The target is a putative bacterial pterin-4-alpha-carbinolamine dehydratase.

Target sequence: MSPLSFQELESELKQLNGWTIENGKLHRAYQFPSFVEAFGFMSSLALVSEALGHHPEWFNVYNRVTIDLTTHDAGGITSKDIEWARKANQLEQFP

Starting antibody Fv, with heavy (HC) and light (LC) chains each numbered sequentially: VH: QVQLQQSGTELMRPGASVKISCKAFGYTFTRYDINWMKQRPGQGLDWIGYIAPASGEATNNRKFKGKATLTVDRSSSTAYMELSSLTSEDSAVYYCARPLTPTEPLGYWGQGTLVTVSA VL: DIVLTQSPTYLAVSLGQRATISCRASESFSPQNTQHIHWYQQKPGQPPKLLIYRLSKLASGIPARFSGSGSRTDFTLTINPVETDDVATYYCQQSFVNPLTFGSGTKLEIK

Predicted structure:
């Protein structure tokens, strides 16, 4: 699987509200009203991760979750990272 | 305070392998990727790749795939880069670096390790 | 891969004057993605030092006489006024897409 080209990545980012690039990884920080809501969000995305066969690098402290996505074997961001981010945005809309 | 301390100068022969270390101080080692760069004398910088210390997973520039292998030892807070099948083209200064923050660029750099490959 | 081509390769400037260093990218960055352009200063025998990040933000401890700007393919580091401490090589860098790439470099000298 190949990393997205420059143009593909720019195009995909326009569709991924709230996601940015940080040091070549797809990045987003979330802040929730509570730890329970942050953990619930992560728990839902754990199921998504297993279903997609693709897993984020993420970190949680209390109500904050930071997420980085990359496909290490491909050397960069691939469509799998984009799909994961898209699922995260969809979950945000339908709690 | 945050510091990255690299191993010393390596004088190597063609065909050998060398392993360079980068020991981290002053922060939680597993929170930040360690990046590696190559700089030949009087030339610019090439990004070799980075490694996530928590998982041990590395992302390599395809230009260096098969040449550079990135690893970590979490217990000693040390990242390693091994260069295999050395040639004169591998003679360079090698730097490790980590981001300033998770969302900011490379702000903490090791002092550099000179590798010289003689004929 | 994104190629960053700097000009000039060598720049000689009188003390107190303005130095302008250009960085041209092989791809055109949309306005929201220019925040992935950064600048480093490197003196002989030392590692690179972060100067400017996210296009135009000064790194900690960097004097205000350094500034960054640009859009699309054309990015600029400006040093005004140039001081003797500024003798160094300067690199632009992009962190938008892997592989992360650095500019070809500009060596600043005092006339």
């Amino acid at each position: 699987m190949s990393p997205l080209s420059f143009q593909e990545l720019e195009s995909e980012l326009k569709q991924l509200n709230g996601w940015t690039i940080e040091n070549g990884k797809l990045h987003r920080a979330y802040q929730f009203p509570s730890f329970v809501e942050a953990f619930g969000f992560m728990s839902s995305l754990a199921l998504v991760s297993e279903a997609l066969g693709h897993h984020p690098e993420w970190f949680n402290v209390y109500n904050r979750v930071t997420i980085d996505l990359t496909t290490h074997d491909a050397g960069g961001i691939t469509s799998k990272d984009i799909e994961w981010a898209r699922k995260a945005n969809q979950l945000e809309q339908f709690p | 305070q945050v510091q990255l301390q690299q191993s010393g100068t390596e004088l190597m022969r063609p065909g050998a392998s060398v392993k360079i270390s980068c020991k981290a101080f002053g922060y939680t080692f597993t929170r930040y990727d360690i990046n590696w760069m190559k700089q030949r004398p009087g030339q610019g910088l090439d990004w070799i790749g980075y490694i996530a210390p928590a998982s041990g997973e590395a992302t390599n520039n395809r230009k260096f795939k098969g040449k550079a292998t990135l690893t970590v030892d979490r217990s000693s807070s040390t990242a390693y880069m091994e260069l295999s099948s050395l040639t004169s083209e591998d003679s360079a200064v090698y730097y490790c670096a980590r981001p300033l923050t998770p969302t900011e660029p490379l702000g903490y750099w090791g002092q550099g390790t000179l590798v010289t490959v003689s004929a | 891969d994104i190629v960053l081509t700097q000009s000039p390769t060598y720049l000689a400037v009188s003390l107190g004057q303005r130095a302008t260093i250009s960085c041209r990218a092989s791809e055109s960055f949309s306005p929201q993605n220019t925040q992935h352009i950064h600048w480093y200063q490197q003196k002989p025998g030392q590692p690179p030092k972060l100067l400017i990040y996210r296009l135009s933000k000064l790194a900690s401890g960097i004097p205000a006489r350094f500034s960054g700007s640009g859009s699309r393919t054309d990015f600029t580091l400006t040093i005004n006024p140039v001081e003797t401490d500024d003798v160094a090589t300067y690199y632009c860098q992009q962190s938008f897409v892997n592989p992360l790439t650095f500019g070809s470099g500009t060596k600043l000298e005092i006339k």

All structures and binding effects here are computed, not measured, and would need experiments to confirm them.

The first variant combines LC F29L and LC F96M. Both phenylalanines rest against target F6, and LC F96 also reaches target L9, E10, L13 and I21. Relative to the start, the pair is predicted to strongly disfavor complex formation. No reliable binding geometry emerges. Lost aromatic packing is a plausible cause, though neither swap can be singled out. The start remains the working design, the best so far.

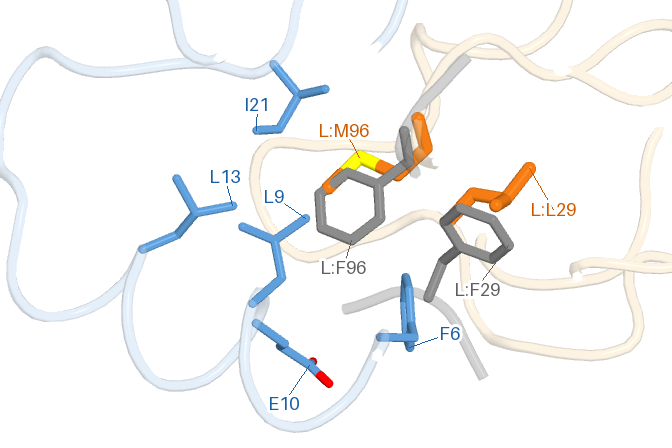
LC F96M and F29L near target F6, L9, E10, L13 and I21, with old side chains gray, new ones orange and target residues blue. In every panel, a dashed line is a polar contact in that particular model; only those that persist from model to model count as bonds in the text.

LC V97M lengthens a side chain that lies against target L9. Grafting it onto the working design greatly loosens the predicted grip, so it is dropped. The binder cannot be placed with confidence, perhaps because methionine fits poorly in these surroundings.

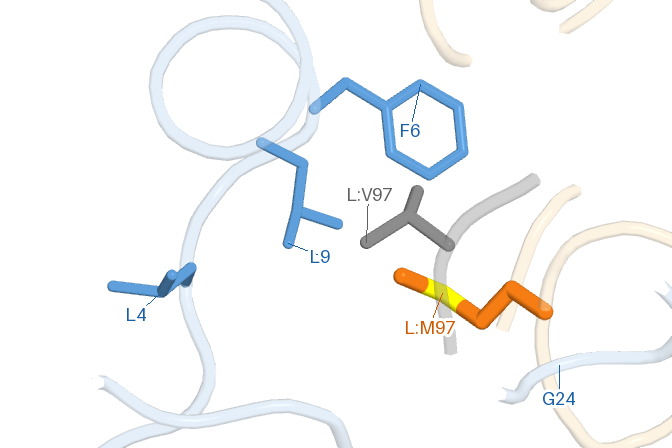
LC V97M beside target L4, F6, L9 and G24.

Next come HC Y50D and LC L100F. The tyrosine leans on target K25, while the leucine only grazes target N23 and G24. The pair is expected to favor complex formation, and both swaps enter the working design. HC D50 finds no steady partner, but LC F100 settles against target N23 and G24. HC P102 gains a backbone hydrogen bond to target N23, and LC N98 loses contact with target G76. The flat ring may cover the target loop better than leucine, although its contribution is not isolated.

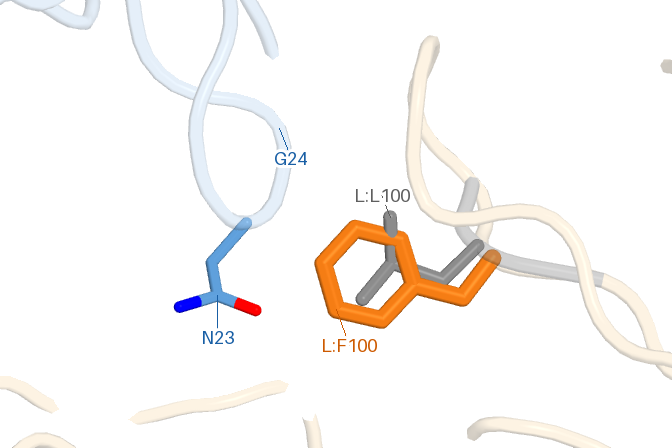
LC L100F with target N23 and G24.

LC N33Q adds one methylene to an amide that hydrogen-bonds to target E10. For this binder, modelled association is heavily disfavored, and asparagine stays. There is no dependable pose to inspect, but the bond may require the shorter reach.

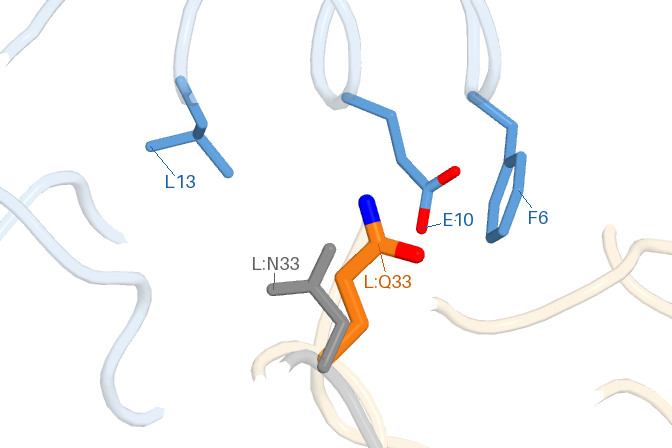
LC N33Q, overlaid on the earlier pose, near target F6, E10 and L13.

LC F29H replaces one of the rings touching target F6. With it, the computed complex appears far less stable, and the swap is discarded. The binding mode is uncertain. Presumably the smaller, more polar histidine makes a poor partner for the target's hydrophobic ring.

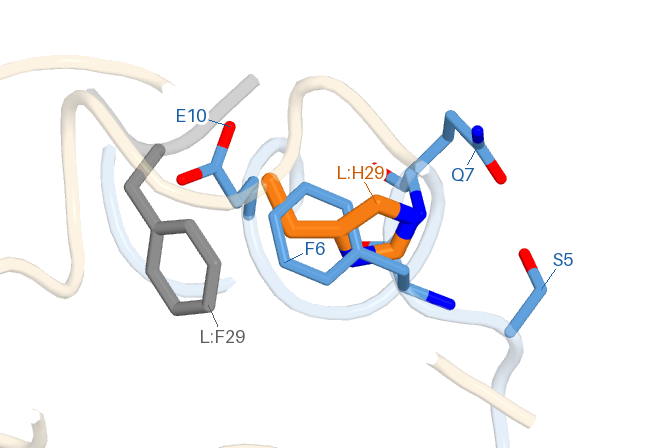
LC F29H, overlaid on the earlier pose, near target F6, Q7 and E10.

LC F29I changes the same contact, alongside LC N98R, which replaces a hydrogen-bond partner of the target G75 backbone. All told, the variant is predicted to bind much more weakly and is set aside. Its placement is unresolved, and either the missing ring or the bulky arginine could be responsible.

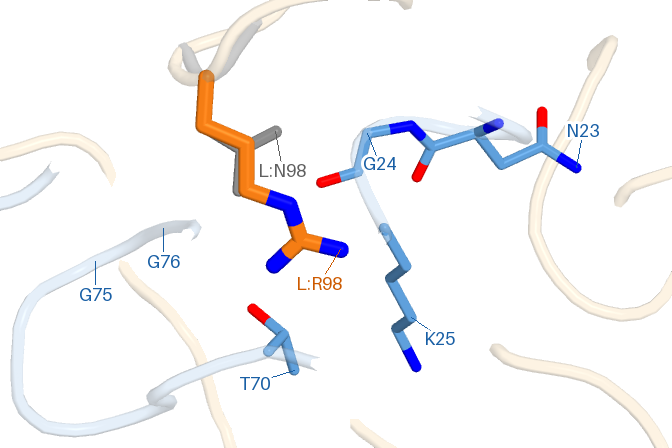
LC N98R, overlaid on the earlier pose, near target K25, T70, G75 and G76.

LC F96N puts an amide in place of the ring lying among target F6, L9, E10, L13 and I21. Relative to the working design, it is predicted to sharply disfavor complex formation and is not kept. No trustworthy pose results. A small polar group probably cannot cover this largely hydrophobic patch.

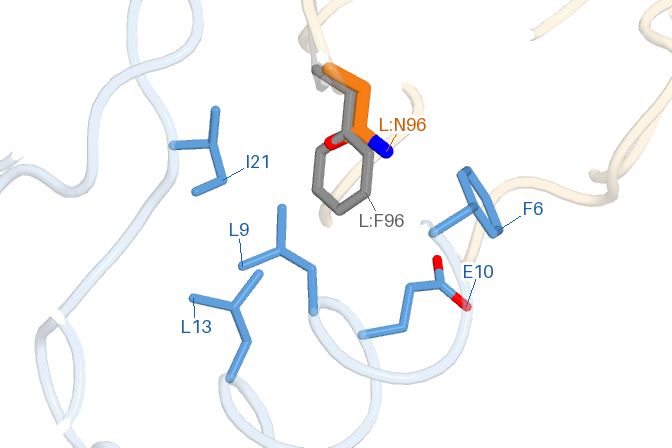
LC F96N, overlaid on the earlier pose, near target F6, L9, E10, L13 and I21.

LC V97M is now tried on the current working design, where the valine only brushes target L4 and F6. Adding it improves the predicted grip, and it is carried forward. Methionine presses against target F6, while LC N98 loses its bond to target G75. The same swap thus has opposite outcomes in two backgrounds. HC Y50D and LC L100F may have adjusted the fit enough to accommodate a longer side chain.

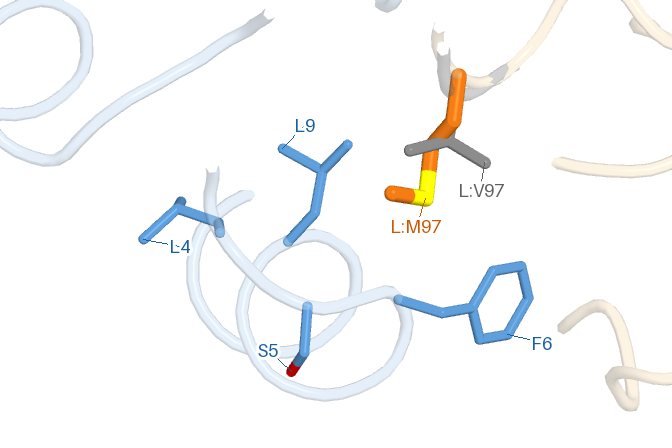
LC V97M with target L4, S5, F6 and L9.

LC S30P and LC F96L change a serine that hydrogen-bonds to target E10 through backbone and side chain, and the ring on the hydrophobic patch. Together they are expected to disfavor complex formation, so neither is kept. Proline merely rests on target E10, and leucine reaches only target F6 and I21. LC F29 leaves target F6 and LC N33 loses its bond to target E10, though LC N98 regains target G75. Proline's inability to donate hydrogen bonds and leucine's smaller surface could both contribute.

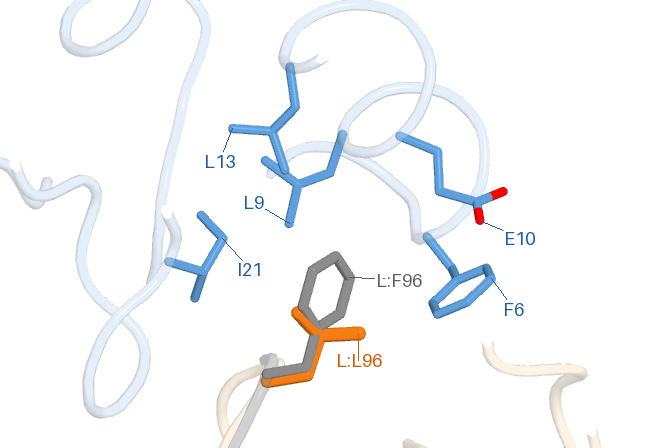
LC F96L near target F6, L9, E10, L13 and I21.

HC A58S comes with HC T59V. The alanine scarcely meets target H72, while the threonine hydrogen-bonds to it and lies against target G75. For this binder, modelled association is disfavored, and the working design stands. Serine remains marginal, and valine touches target H72 and G75 without the hydrogen bond. The missing threonine hydroxyl is a likely cost, even though LC N98 again bonds to target G75, but the swaps are not tested separately.

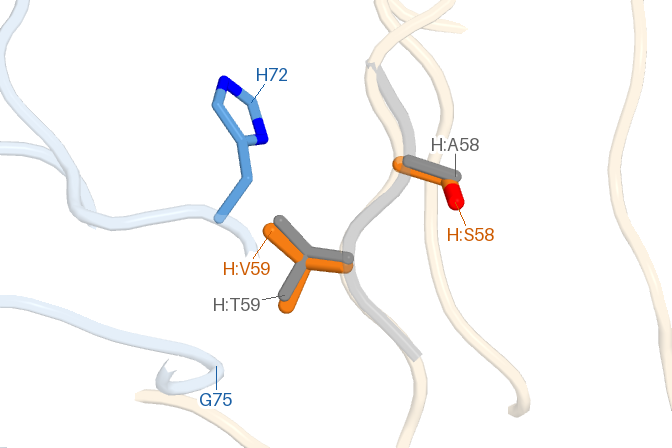
HC T59V and A58S beside target H72 and G75.

LC H36F replaces a histidine that rests on target I21 and hydrogen-bonds to its backbone. Carrying it, the computed complex appears less stable, and the swap is dropped. The binder shifts, with the new ring against target E10, L13 and K14. Hydrogen bonds from HC E104 to target N23 and LC S95 to target G24 disappear, as does the salt bridge from LC R54 to target E22. A larger ring with no donor seems to draw the binder away from these polar anchors.

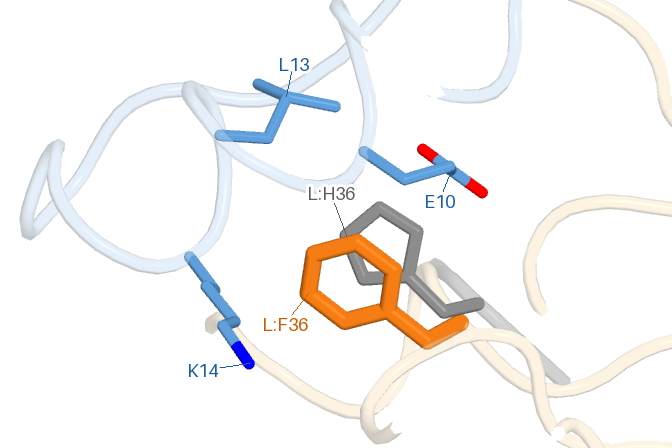
LC H36F near target E10, L13 and K14, with the earlier binder overlaid on the new pose.

LC F96I puts a branched hydrophobic side chain where the ring spans target F6, L9, E10, L13 and I21. All told, this variant is predicted to bind more weakly, so phenylalanine stays. Isoleucine retains only target F6 and I21, suggesting that the patch needs breadth as well as hydrophobicity.

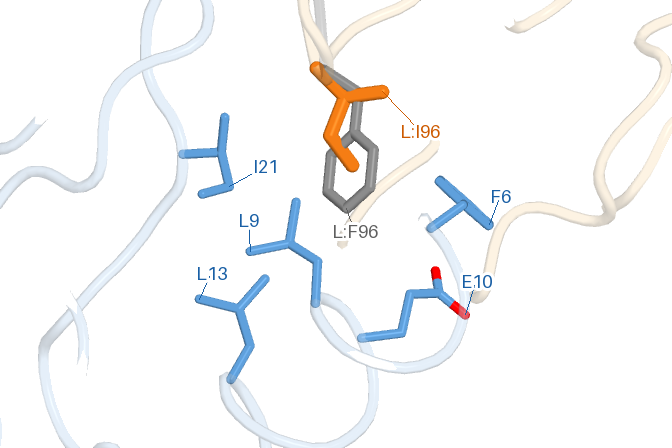
LC F96I near target F6, L9, E10, L13 and I21.

LC H36N revisits the histidine at target I21. Relative to the working design, it is predicted to favor complex formation and is adopted. Asparagine gives up the packing but keeps the bond to the target I21 backbone. LC Q35 now hydrogen-bonds to target E22, and LC N98 to target G75. Unlike phenylalanine, a compact donor may preserve the anchor while letting neighbors settle closer.

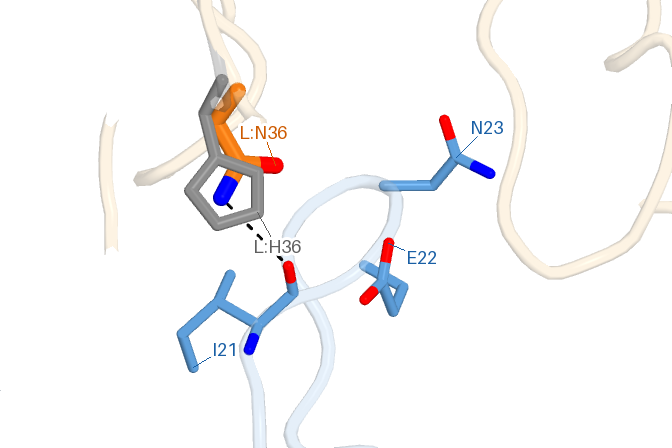
LC H36N with target I21, E22 and N23.

HC P102L and HC T103V alter a proline whose backbone bonds to target N23 and a threonine lying against target E22 and H27. Grafting them on leaves the predicted grip about the same, and they are not carried forward. Those contacts persist, and HC T101 adds a backbone bond to target N23. Backbone bonding and valine's similarity in shape to threonine probably explain the tolerance.

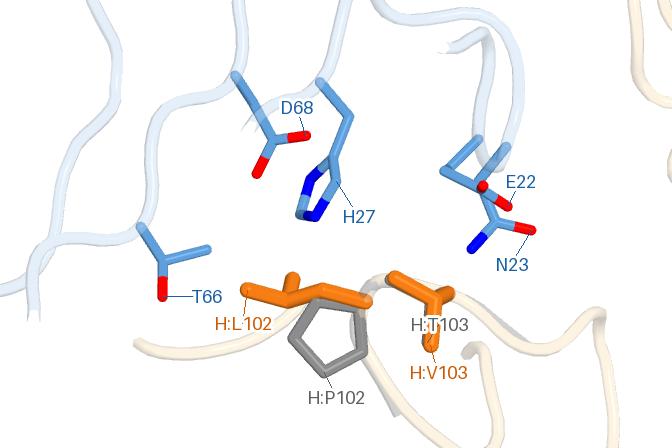
HC T103V and P102L near target E22, N23 and H27.

HC P102R changes only that proline beside target N23. It is expected to leave complex formation essentially unaffected, and proline stays. Arginine keeps the backbone bond and adds a salt bridge to target D68. The cost of desolvating and ordering a long charged side chain may cancel the gain.

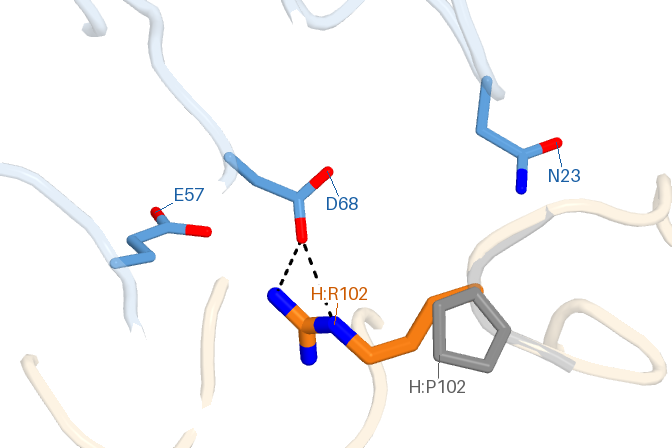
HC P102R near target N23, E57 and D68.

LC E27F replaces a glutamate that lies along target F6 and hydrogen-bonds to target Q7. For this binder, modelled association is strongly disfavored, and the swap is discarded. The ring touches target F6 but makes no bond to target Q7. Contacts also vanish between LC F29 and target F6, LC F96 and target E10, and HC P99 and target N23. The lost bond and added bulk may unsettle the wider fit.

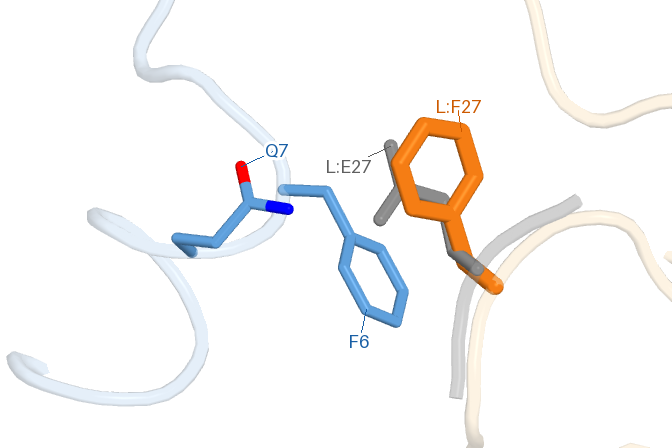
LC E27F beside target F6 and Q7.

HC E57L exchanges a glutamate resting on target H72. With it, the computed complex appears about as stable as the working design, which is retained. Leucine makes the same contact, so charge seems to matter little here.

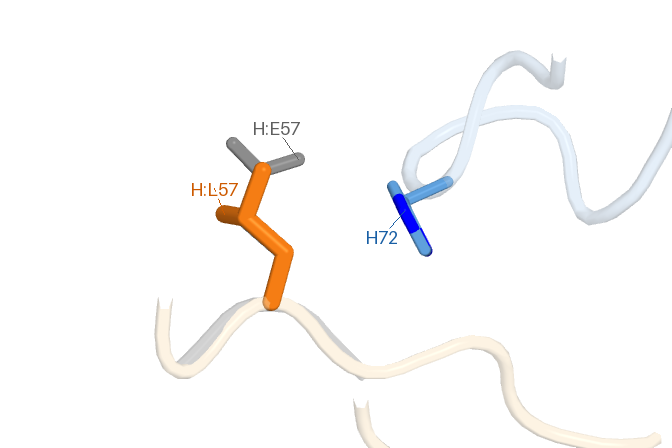
HC E57L beside target H72.

LC E27K reverses the charge next to target F6 and Q7, while LC S28D replaces a serine that skims target F6 and E10. All told, the variant is predicted to bind far more weakly and is set aside. Its pose is uncertain. Lysine might forfeit the bond to target Q7, or aspartate might repel target E10.

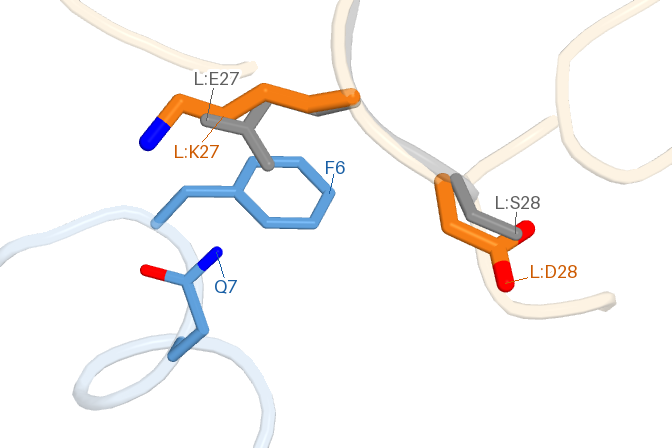
LC E27K and S28D, overlaid on the earlier pose, near target F6 and Q7.

The best design overall carries HC Y50D with LC H36N, V97M and L100F. It is predicted to bind far better than the start, with a confidently modelled interface.

Final sequence: VH: QVQLQQSGTELMRPGASVKISCKAFGYTFTRYDINWMKQRPGQGLDWIGDIAPASGEATNNRKFKGKATLTVDRSSSTAYMELSSLTSEDSAVYYCARPLTPTEPLGYWGQGTLVTVSA VL: DIVLTQSPTYLAVSLGQRATISCRASESFSPQNTQNIHWYQQKPGQPPKLLIYRLSKLASGIPARFSGSGSRTDFTLTINPVETDDVATYYCQQSFMNPFTFGSGTKLEIK

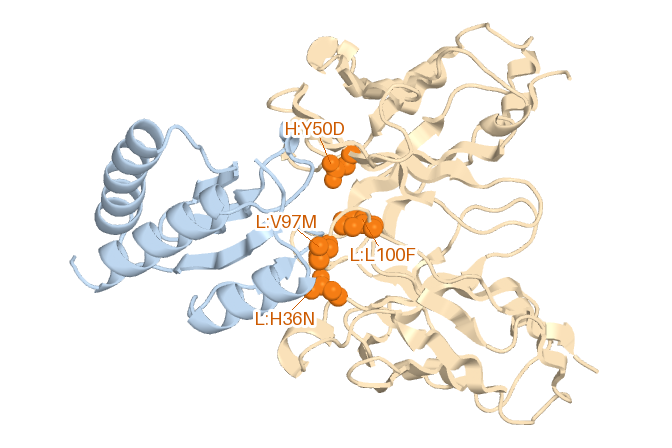
The final complex, with the target pale blue, the binder pale orange and side chains that differ from the start as orange spheres.

The predictions favor hydrophobic cover for target F6 and its neighboring patch: phenylalanine at LC 29 and LC 96, and methionine at LC 97 once HC D50 and LC F100 are present. Around this core they favor well-sized polar groups: LC E27 for target Q7, LC S30 and N33 for target E10, a compact donor at LC 36 for the target I21 backbone, and probably HC T59 for target H72. Target E22 through G24 is held by LC Q35, R54, S95 and F100 together with the backbone of HC 102 and 104.

They argue against smaller or more polar replacements for LC F29 and F96, phenylalanine at LC 27 or 36, and a longer amide at LC 33. HC 57, 102 and 103 tolerate the swaps tried, but even an added salt bridge at HC 102 brings no predicted gain.